The target is a putative lactoylglutathione lyase from Gallaecimonas pentaromativorans.

Target sequence: MKTQTMVLFYVNDCAKSQALYQALLARPAAQHSTDFAMFALDGGSFVALKSRQSVLPETLPAAGAAELVLLVGDISDVNRSFEHWRELGLRITQQPQAMPFGYTFVAEDFDGHLLRVCCPAK

Starting nanobody, numbered sequentially along the chain: QVQLVESGGGSVQAGGSLRLSCAASGTISSFFAVGWFRQAPGKEREGVAALNQKINFAYYADSVKGRFTVSLDNAKNTVYLQMNSLKPEDTALYYCAATKKKSLYVLEPEKYDYWGQGTQVTVSA

A model of the two together, with the target as the first chain:
Amino acid sequence: MKTQTMVLFYVNDCAKSQALYQALLARPAAQHSTDFAMFALDGGSFVALKSRQSVLPETLPAAGAAELVLLVGDISDVNRSFEHWRELGLRITQQPQAMPFGYTFVAEDFDGHLLRVCCPAK
Amino acid sequence: QVQLVESGGGSVQAGGSLRLSCAASGTISSFFAVGWFRQAPGKEREGVAALNQKINFAYYADSVKGRFTVSLDNAKNTVYLQMNSLKPEDTALYYCAATKKKSLYVLEPEKYDYWGQGTQVTVSA
């Protein structure tokens, strides 16, 4: 069976988070409503935002136990994304640096979801 | 070197409307966020409404959502607060504020570096 992947983040204010993700991904939501917004990623996957208030039963864990990782082709793309996201006011939880797996940084959204941009090591 | 000057405050009966204006001496579009704060007697200063200019999104305190609207006129270098359906609990000294600090948390007074002197809003029952 062929499937597509969507990563769903629970958020406190979907409209506010949609405005942020539209800016940091430089594209509008592919689909949205008052409590949901879905963004297409390169390669055919999605990241989506869902209001915490519209999920039942109410058993949502805190953000921060996982990362959304955006893999990019070169170090300059990591640095450009870093400057762009820093200018948007995201909290940088890890500055751009070389790690064994690649050159990378981490930022945090309104709800504490972790977003990584990484150029993998060869 | 940036000065913020509020106007439009006054007295109004409950259910009424007021529009506050905040004129800036510097280019308002250069700030990361601009907004409105208020302080009632005996209470701490609190965020009312603010514009995050980088993501182009307006934030509102829960107590004012649906009643207040913040807006910006870049040509006039002026921030507005339209206050509708006013309640006695909206009585406070209202401040315009601006910040260059890059933070997603734009309703927190401690994030703001530039403040006006305030304009009084009084809502009678």
């Amino acid at each position: 069976m062929k499937t597509q992947t969507m990563v769903l983040f629970y958020v406190n204010d979907c409209a506010k988070s949609q405005a942020l993700y539209q800016a940091l991904l430089a594209r509008p939501a592919a689909q949205h409503s008052t409590d949901f917004a879905m963004f297409a990623l390169d390669g055919g996957s999605f990241v989506a935002l869902k209001s915490r208030q519209s999920v039942l039963p109410e058993t949502l864990p805190a953000a921060g136990a996982a990362e959304l990782v955006l893999l990019v082709g070169d170090i300059s793309d990591v640095n450009r994304s870093f400057e762009h996201w820093r200018e948007l006011g995201l909290r940088i939880t890890q500055q751009p640096q070389a790690m064994p797996f690649g050159y990378t940084f981490v930022a945090e959204d309104f709800d504490g979801h972790l977003l990584r941009v990484c150029c993998p090591a060869k | 070197q940036v000065q913020l000057v509020e106007s439009g405050g006054g007295s109004v009966q409950a259910g009424g409307s007021l529009r506050l204006s905040c004129a800036a001496s510097g280019t308002i579009s250069s700030f990361f966020a601009v907004g409105w704060f208020r302080q009632a007697p005996g209470k701490e200063r609190e965020g009312v409404a603010a514009l995050n200019q980088k993501i182009n999104f307006a934030y509102y305190a829960d107590s004012v959502k649906g009643r207040f609207t913040v807006s910006l006129d870049n040509a006039k270098n002026t921030v507005y607060l339209q206050m509708n359906s006013l309640k006695p609990e909206d009585t406070a000294l209202y401040y315009c504020a601006a910040t260059k600090k890059k933070s997603l948390y734009v309703l927190e007074p401690e994030k703001y570096d530039y403040w006006g002197q305030g304009t009084q809003v009084t809502v009678s029952a």

All structures and outcomes below are predictions computed from a structural model, and none has been verified by measurement.

## Mutant 1: F32T, F57P

The starting nanobody is the first reference. Its Phe32, in CDR1, rests on target Leu88 and Gly89, and its Phe57, in CDR2, covers target Ala15, Lys16 and Ala19. Carrying F32T and F57P, the binder is predicted to bind far worse. No reliable pose emerges, perhaps because two rings give way to much smaller side chains.

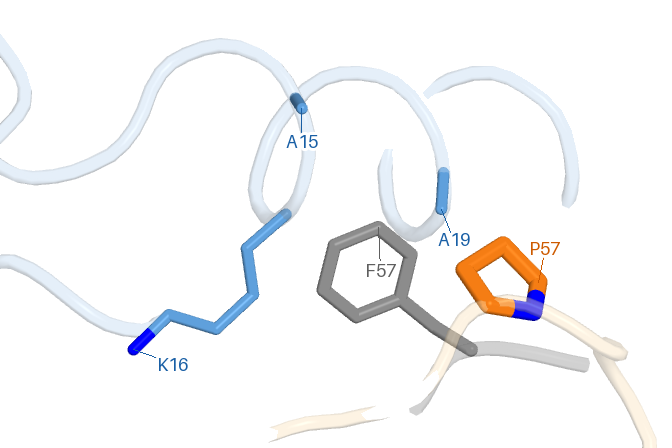
F57P overlaid on the reference pose near target Ala15, Lys16 and Ala19, with the old side chain gray, the new one orange and target residues blue. These views use one predicted model apiece and draw its polar contacts as dashes; the text goes by what most predictions agree on, which may be fewer bonds.

## Mutant 2: F32Y, S103R

Binder Phe32 lies against target Leu88 and Gly89, while Ser103, in CDR3, only grazes that glycine. When F32Y and S103R are introduced, predicted binding declines. The placement is too uncertain to show whether the added hydroxyl or the long cation is responsible.

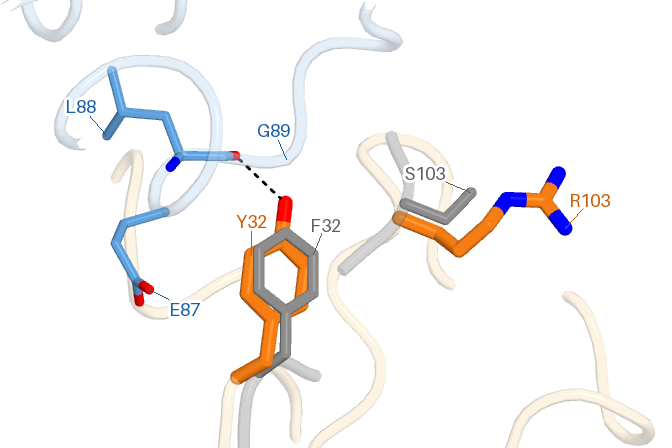
F32Y and S103R beside target Glu87, Leu88 and Gly89.

## Mutant 3: I55W, S103E, L104F

Binder Ile55, in CDR2, touches target Ala19, Leu20 and Phe110, and Ser103 skims Gly89. Binder Leu104, in CDR3, nestles among target Leu20, Gly89, Leu90, Asp109 and Phe110, with a backbone hydrogen bond to Gly89. I55W, S103E and L104F greatly weaken predicted binding. The model finds no convincing pose; the larger rings may overfill this hydrophobic patch.

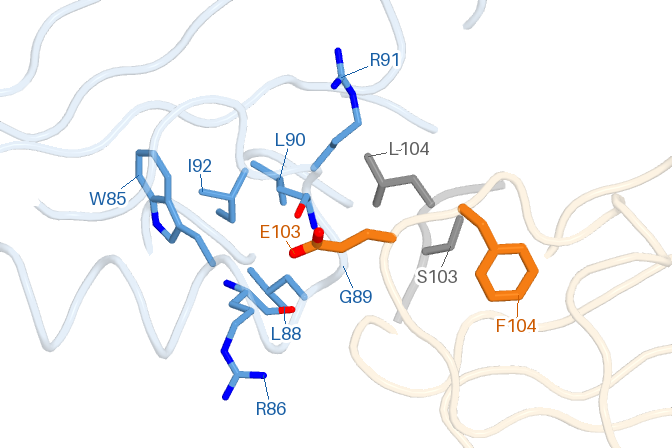
L104F and S103E overlaid on the reference pose near target Trp85, Arg86 and Leu88 through Ile92.

## Mutant 4: F32K, F57L, K102D

Binder Phe32 and Phe57 cover the target's Leu88 and Ala15–Ala19 patches, and Lys102, in CDR3, forms a salt bridge with target Glu87 near the like-charged Arg86. With F32K, F57L and K102D, the predicted interaction suffers badly. No dependable pose results. Losing both rings and turning an acid toward Glu87 are each plausible costs.

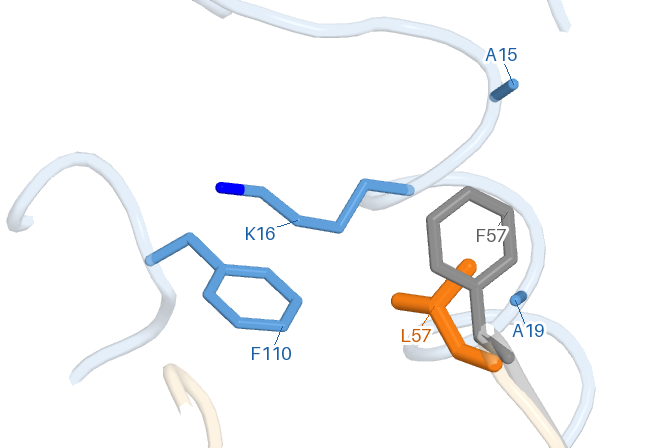
F57L overlaid on the reference pose near target Ala15, Lys16, Ala19 and Phe110.

## Mutant 5: N52H, K102Y

Binder Asn52, in CDR2, has no steady contact, and Lys102 sits between the attraction of target Glu87 and the repulsion of Arg86. Carrying N52H and K102Y, the binder is predicted to bind far better and becomes the reference. Its His52 hydrogen-bonds to the backbone of target Leu88, and its Tyr102 lies against Arg86 and Glu87. The new bond and the relief of repulsion may both outweigh the lost salt bridge, though their shares are unknown.

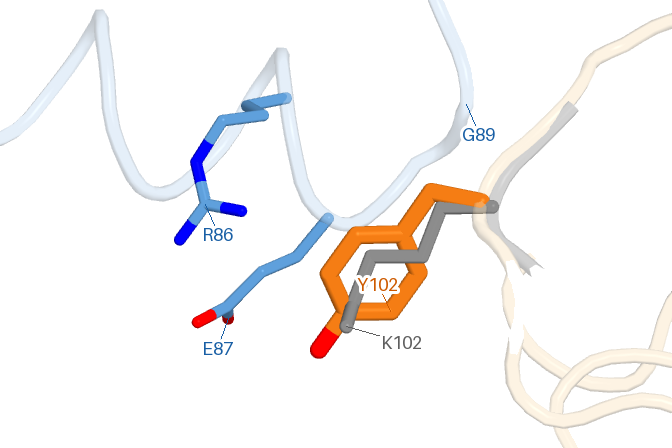
K102Y beside target Arg86, Glu87 and Gly89.

## Mutant 6: Y102N, S103A

Binder Tyr102 spans target Arg86 and Glu87, and Ser103 brushes Gly89. When Y102N and S103A enter the new reference, predicted binding falls steeply. The pose is unresolved, but asparagine would probably cover less of the charged pair than tyrosine does.

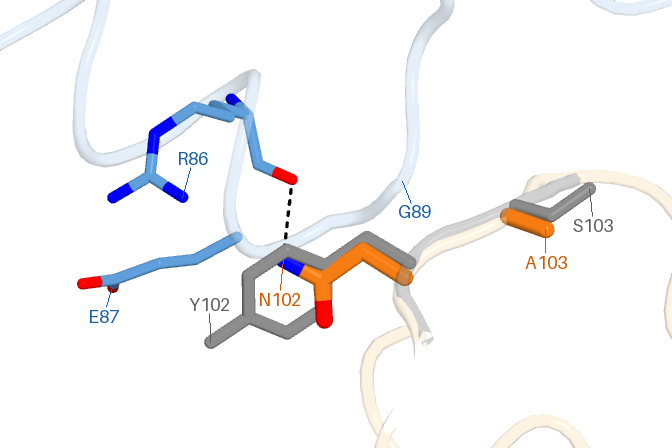
Y102N and S103A near target Arg86, Glu87 and Gly89.

## Mutant 7: Y102R, L104S

Binder Tyr102 covers target Arg86 and Glu87, while Leu104 fills the hollow between target Leu20, Leu90 and Phe110. Y102R and L104S sharply weaken predicted binding. Binder Arg102 gains a salt bridge to Glu87 and a hydrogen bond to the Arg86 backbone, but brings back the like-charge pairing. Binder Ser104 retains only Phe110 and loses the backbone bond to Gly89, so an emptied hollow likely contributes.

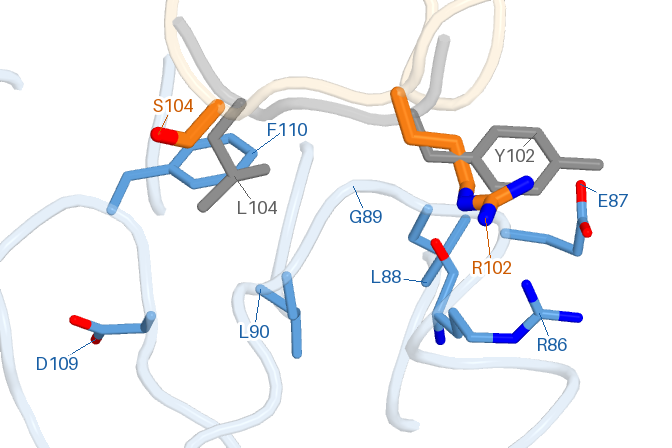
L104S and Y102R with target Arg86 through Leu90, Asp109 and Phe110.

## Mutant 8: F32Y, L104E

Binder Phe32 meets target Leu88 and Gly89, and Leu104 occupies the hollow. With F32Y and L104E, the predicted interaction suffers. Binder Tyr32 hydrogen-bonds to the backbones of Leu88 and Gly89. Binder Glu104 forms a salt bridge with target Lys16 but keeps only Phe110 of leucine's partners. The polar bonds apparently cannot repay the lost packing.

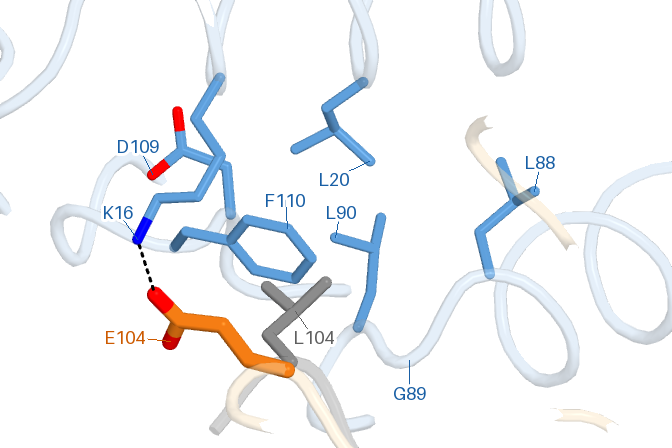
L104E among target Lys16, Leu20, Leu88, Gly89, Leu90, Asp109 and Phe110.

## Mutant 9: I55Q, Y102W

In this reference, binder Ile55 touches target Ala19 and Leu20, and Tyr102 touches Arg86 and Glu87. Carrying I55Q and Y102W, the binder is expected to bind much worse. Its position is uncertain. An amide may suit the nonpolar patch poorly, or tryptophan may be too bulky.

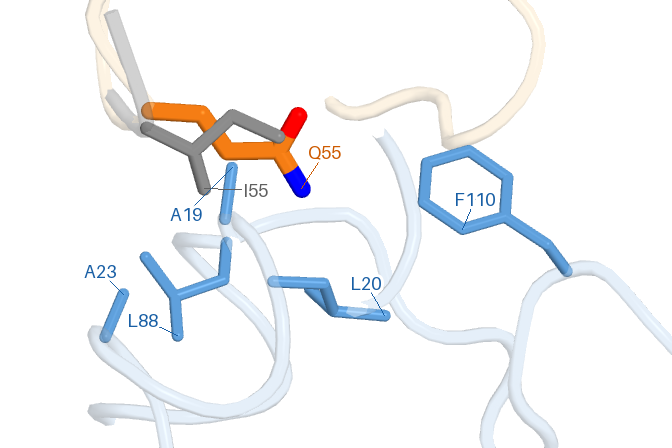
I55Q overlaid on the reference pose near target Ala19, Leu20, Ala23, Leu88 and Phe110.

## Mutant 10: F57Y, S103D, L104A

Binder Phe57 covers target Ala15, Lys16 and Ala19, Ser103 grazes Gly89, and Leu104 fills the hollow. When F57Y, S103D and L104A are introduced, predicted binding declines. Binder Tyr57 loses Ala15, and Asp103 still only grazes Gly89. Binder Ala104 keeps the backbone bond but no longer reaches Leu20, Leu90 or Asp109. Thinner packing probably outweighs a new salt bridge from framework Lys65 to target Asp13.

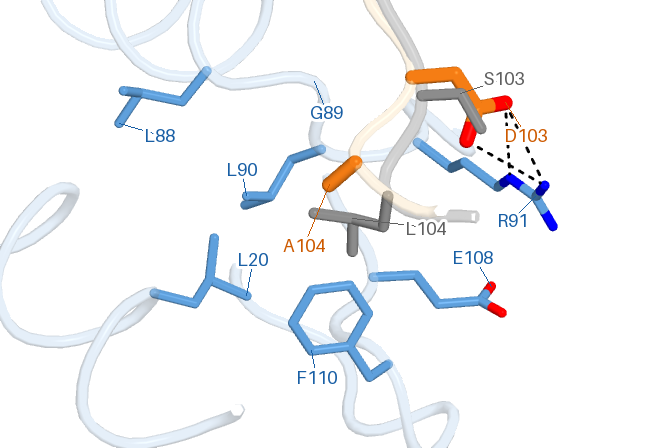
L104A and S103D near target Leu20, Leu88 through Arg91, Glu108 and Phe110.

## Mutant 11: F32Y, Y102H

Binder Phe32 and Tyr102 together cover the target stretch from Arg86 to Gly89. F32Y and Y102H weaken predicted binding. Binder Tyr32 again bonds to the Leu88 and Gly89 backbones, and His102 hydrogen-bonds to Arg86 while touching Glu87. Both trade some packing for hydrogen bonds, which may gain little where water could supply them.

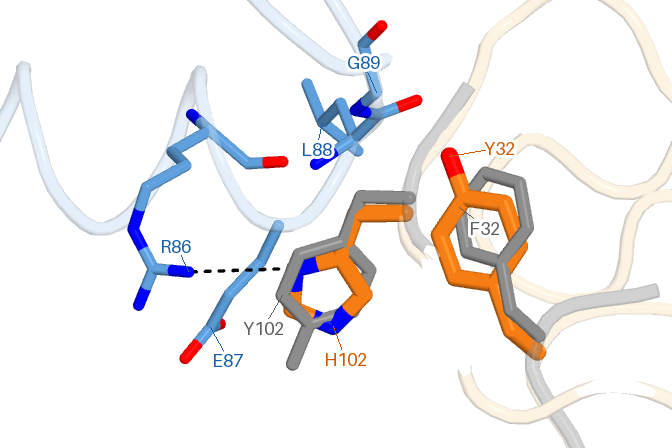
Y102H and F32Y along target Arg86, Glu87, Leu88 and Gly89.

## Mutant 12: Y59D, Y105T

Binder Tyr59, in CDR2, leans on target Lys16 and Phe110, and Tyr105, in CDR3, hydrogen-bonds to the Phe110 backbone. With Y59D and Y105T, the predicted interaction benefits, and this mutant becomes the reference. Binder Asp59 forms a salt bridge with Lys16, while Thr105 has no lasting contact. Binder Lys54 and Ile55 pick up target Leu88 and Phe110, respectively. Charge pairing is a likely contributor, though neither mutation is tested alone.

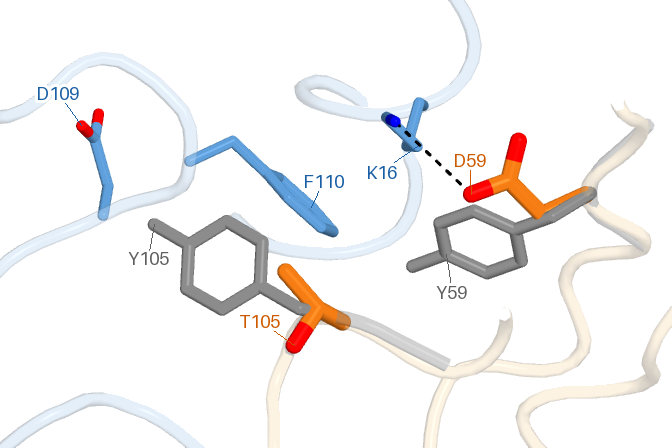
Y59D and Y105T near target Lys16, Asp109 and Phe110.

## Mutant 13: D59R, S103R

Binder Asp59 pairs with target Lys16, and Ser103 lightly touches Leu88 and Gly89. Carrying D59R and S103R, the binder is predicted to bind far worse. No trustworthy pose remains. Arginine at 59 would be expected to repel Lys16, and arginine at 103 may add to the cost.

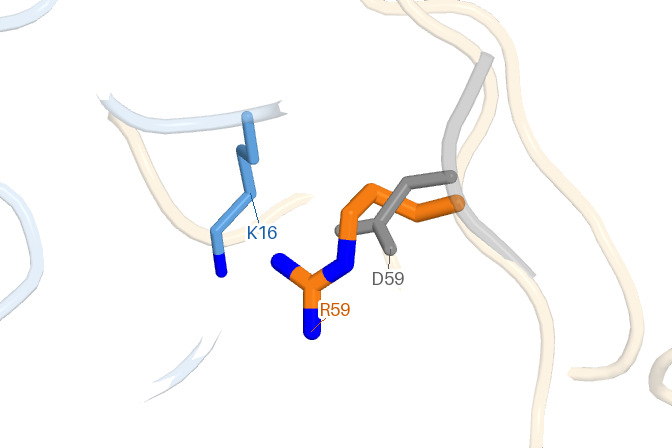
D59R beside target Lys16.

## Mutant 14: D59N, Y102H

Binder Asp59 holds the salt bridge to target Lys16, and Tyr102 covers Arg86 and Glu87. When D59N and Y102H are introduced, predicted binding drops. Binder Asn59 hardly reaches Lys16, and His102 exchanges packing on Arg86 for a bond to its backbone. Asparagine nearly matches aspartate in shape, so the lost charge plausibly matters, alongside the smaller ring at 102.

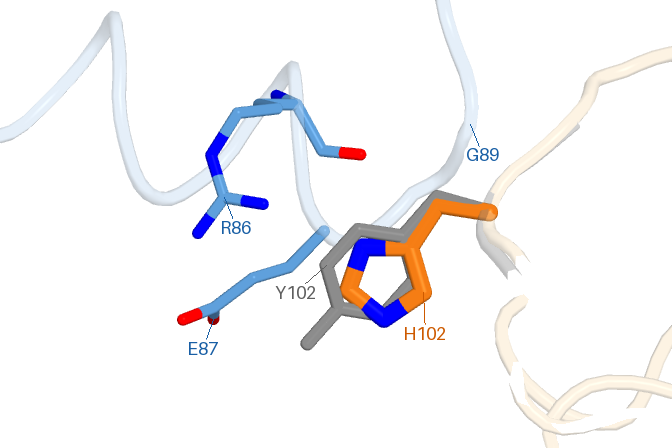
Y102H near target Arg86, Glu87 and Gly89.

## Mutant 15: F57H, A58P, T105R

Binder Phe57 lies over target Ala15, Lys16 and Ala19, while Ala58, in CDR2, and Thr105 have no steady partners. F57H, A58P and T105R strengthen predicted binding, and all are carried into the reference. Binder His57 keeps the same partners, Pro58 grazes Lys16, and Arg105 stays free. Binder Asp59 now also packs against Lys16 and Lys65 pairs with target Asp13, though Lys54 leaves Leu88. Proline may steady the loop, but the contacts single out no one mutation.

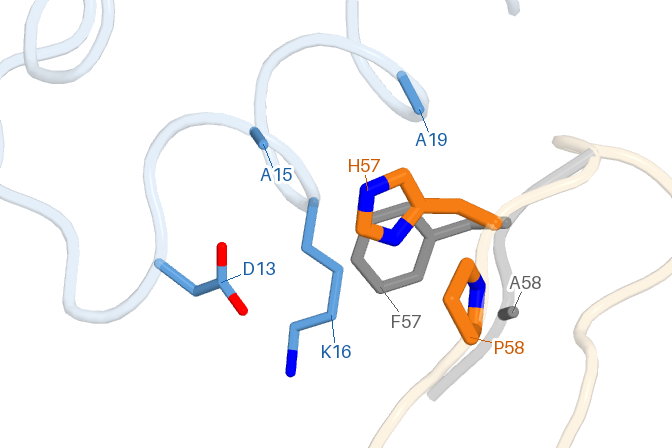
F57H and A58P near target Asp13, Ala15, Lys16 and Ala19.

## Mutant 16: I55M, D59E, L104V

Binder Ile55 touches target Ala19, Leu20 and Phe110, Asp59 pairs with Lys16, and Leu104 fills the hollow. With I55M, D59E and L104V, the predicted interaction suffers severely. There is no credible pose to inspect. Each mutation preserves chemical class, which suggests that length and branching matter at one or more of these sites.

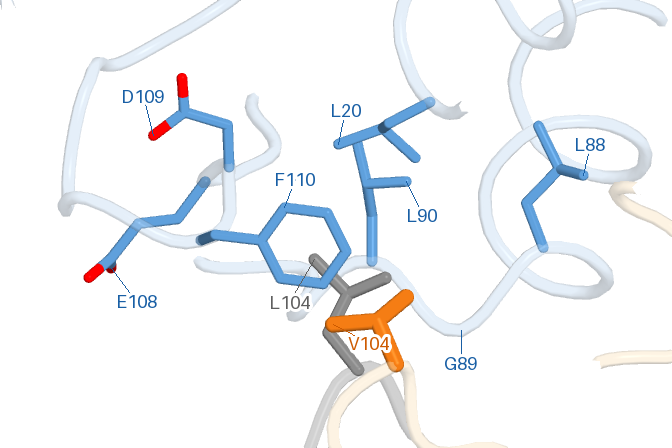
L104V among target Leu20, Leu88 through Leu90 and Glu108 through Phe110.

## Mutant 17: Y102T, L104N

Binder Tyr102 spans target Arg86 and Glu87, and Leu104 sits in the hollow. Carrying Y102T and L104N, the binder is predicted to bind much worse. Its Thr102 reaches only Glu87, and its Asn104 keeps the Gly89 backbone bond but packs only against Phe110. The bridge from binder Lys65 to target Asp13 also disappears. The backbone bond seems insufficient without the surrounding packing.

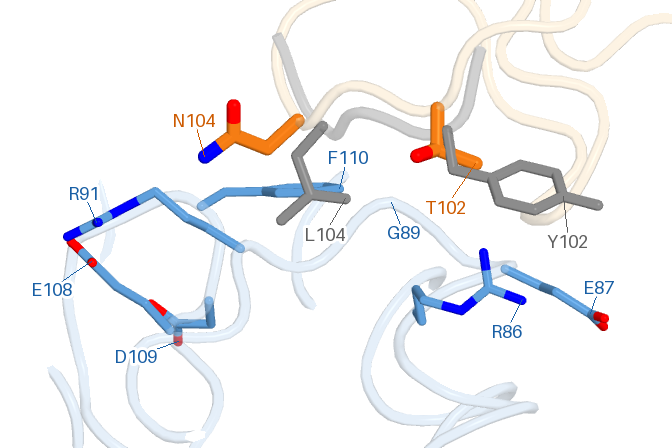
L104N and Y102T near target Arg86, Glu87, Gly89, Arg91 and Glu108 through Phe110.

## Mutant 18: F32I, Y102F

Binder Phe32 rests on target Leu88 and Gly89, and Tyr102 on Arg86 and Glu87. When F32I and Y102F are introduced, predicted binding declines. Binder Phe102 keeps both partners, but Ile32 makes no steady contact. Binder Lys54 gains a salt bridge to Glu87, while Ile55 and Asp59 lose packing on target Ala19 and Lys16, respectively. The missing ring at 32 is the likelier cause, although the hydroxyl at 102 may also count.

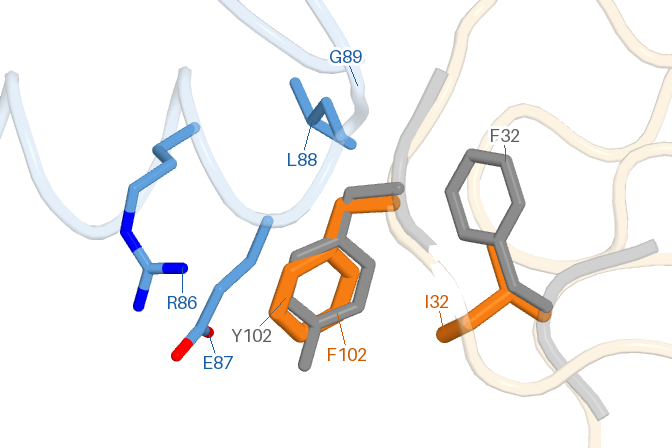
Y102F and F32I along target Arg86, Glu87, Leu88 and Gly89.

## What the predictions favor

Mutant 15 is the best design overall, with a confidently modelled interface and far better predicted binding than the start. It carries N52H, F57H, A58P, Y59D, K102Y and Y105R.

Final sequence: QVQLVESGGGSVQAGGSLRLSCAASGTISSFFAVGWFRQAPGKEREGVAALHQKINHPDYADSVKGRFTVSLDNAKNTVYLQMNSLKPEDTALYYCAATKKYSLRVLEPEKYDYWGQGTQVTVSA

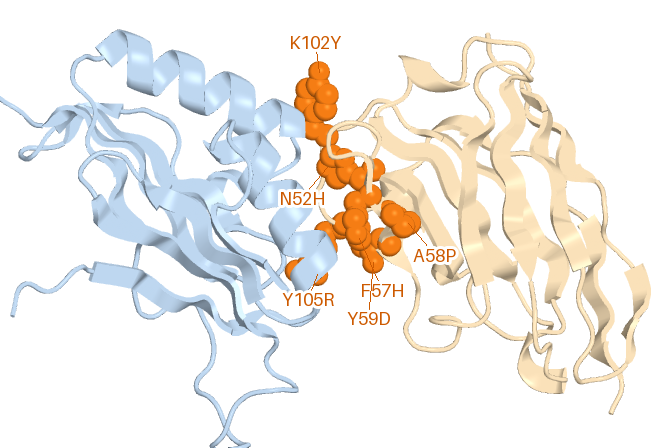
The final complex, with the target pale blue, the binder pale orange and side chains that differ from the start as orange spheres.

The predictions favor a closely fitted hydrophobic core: binder Leu104 between target Leu20, Leu90 and Phe110, with its backbone bonded to Gly89; binder Ile55 on Ala19, Leu20 and Phe110; and binder Phe32 on Leu88 and Gly89. Every mutant altering these positions fares worse, though always with other mutations present.

Around that core, they favor binder Tyr102 across target Arg86 and Glu87, His52 bonded to the target Leu88 backbone, and a ring such as His57 over target Ala15, Lys16 and Ala19. Charge suits the edge, where binder Asp59 meets target Lys16 and binder Lys65 meets target Asp13. Binder position 105 tolerates losing its contact, whereas no mutant replacing Ser103 improves.

The changes to avoid are resizing the core side chains or making them polar, placing a positive charge opposite target Lys16 or Arg86, and giving up core packing for extra hydrogen bonds or salt bridges.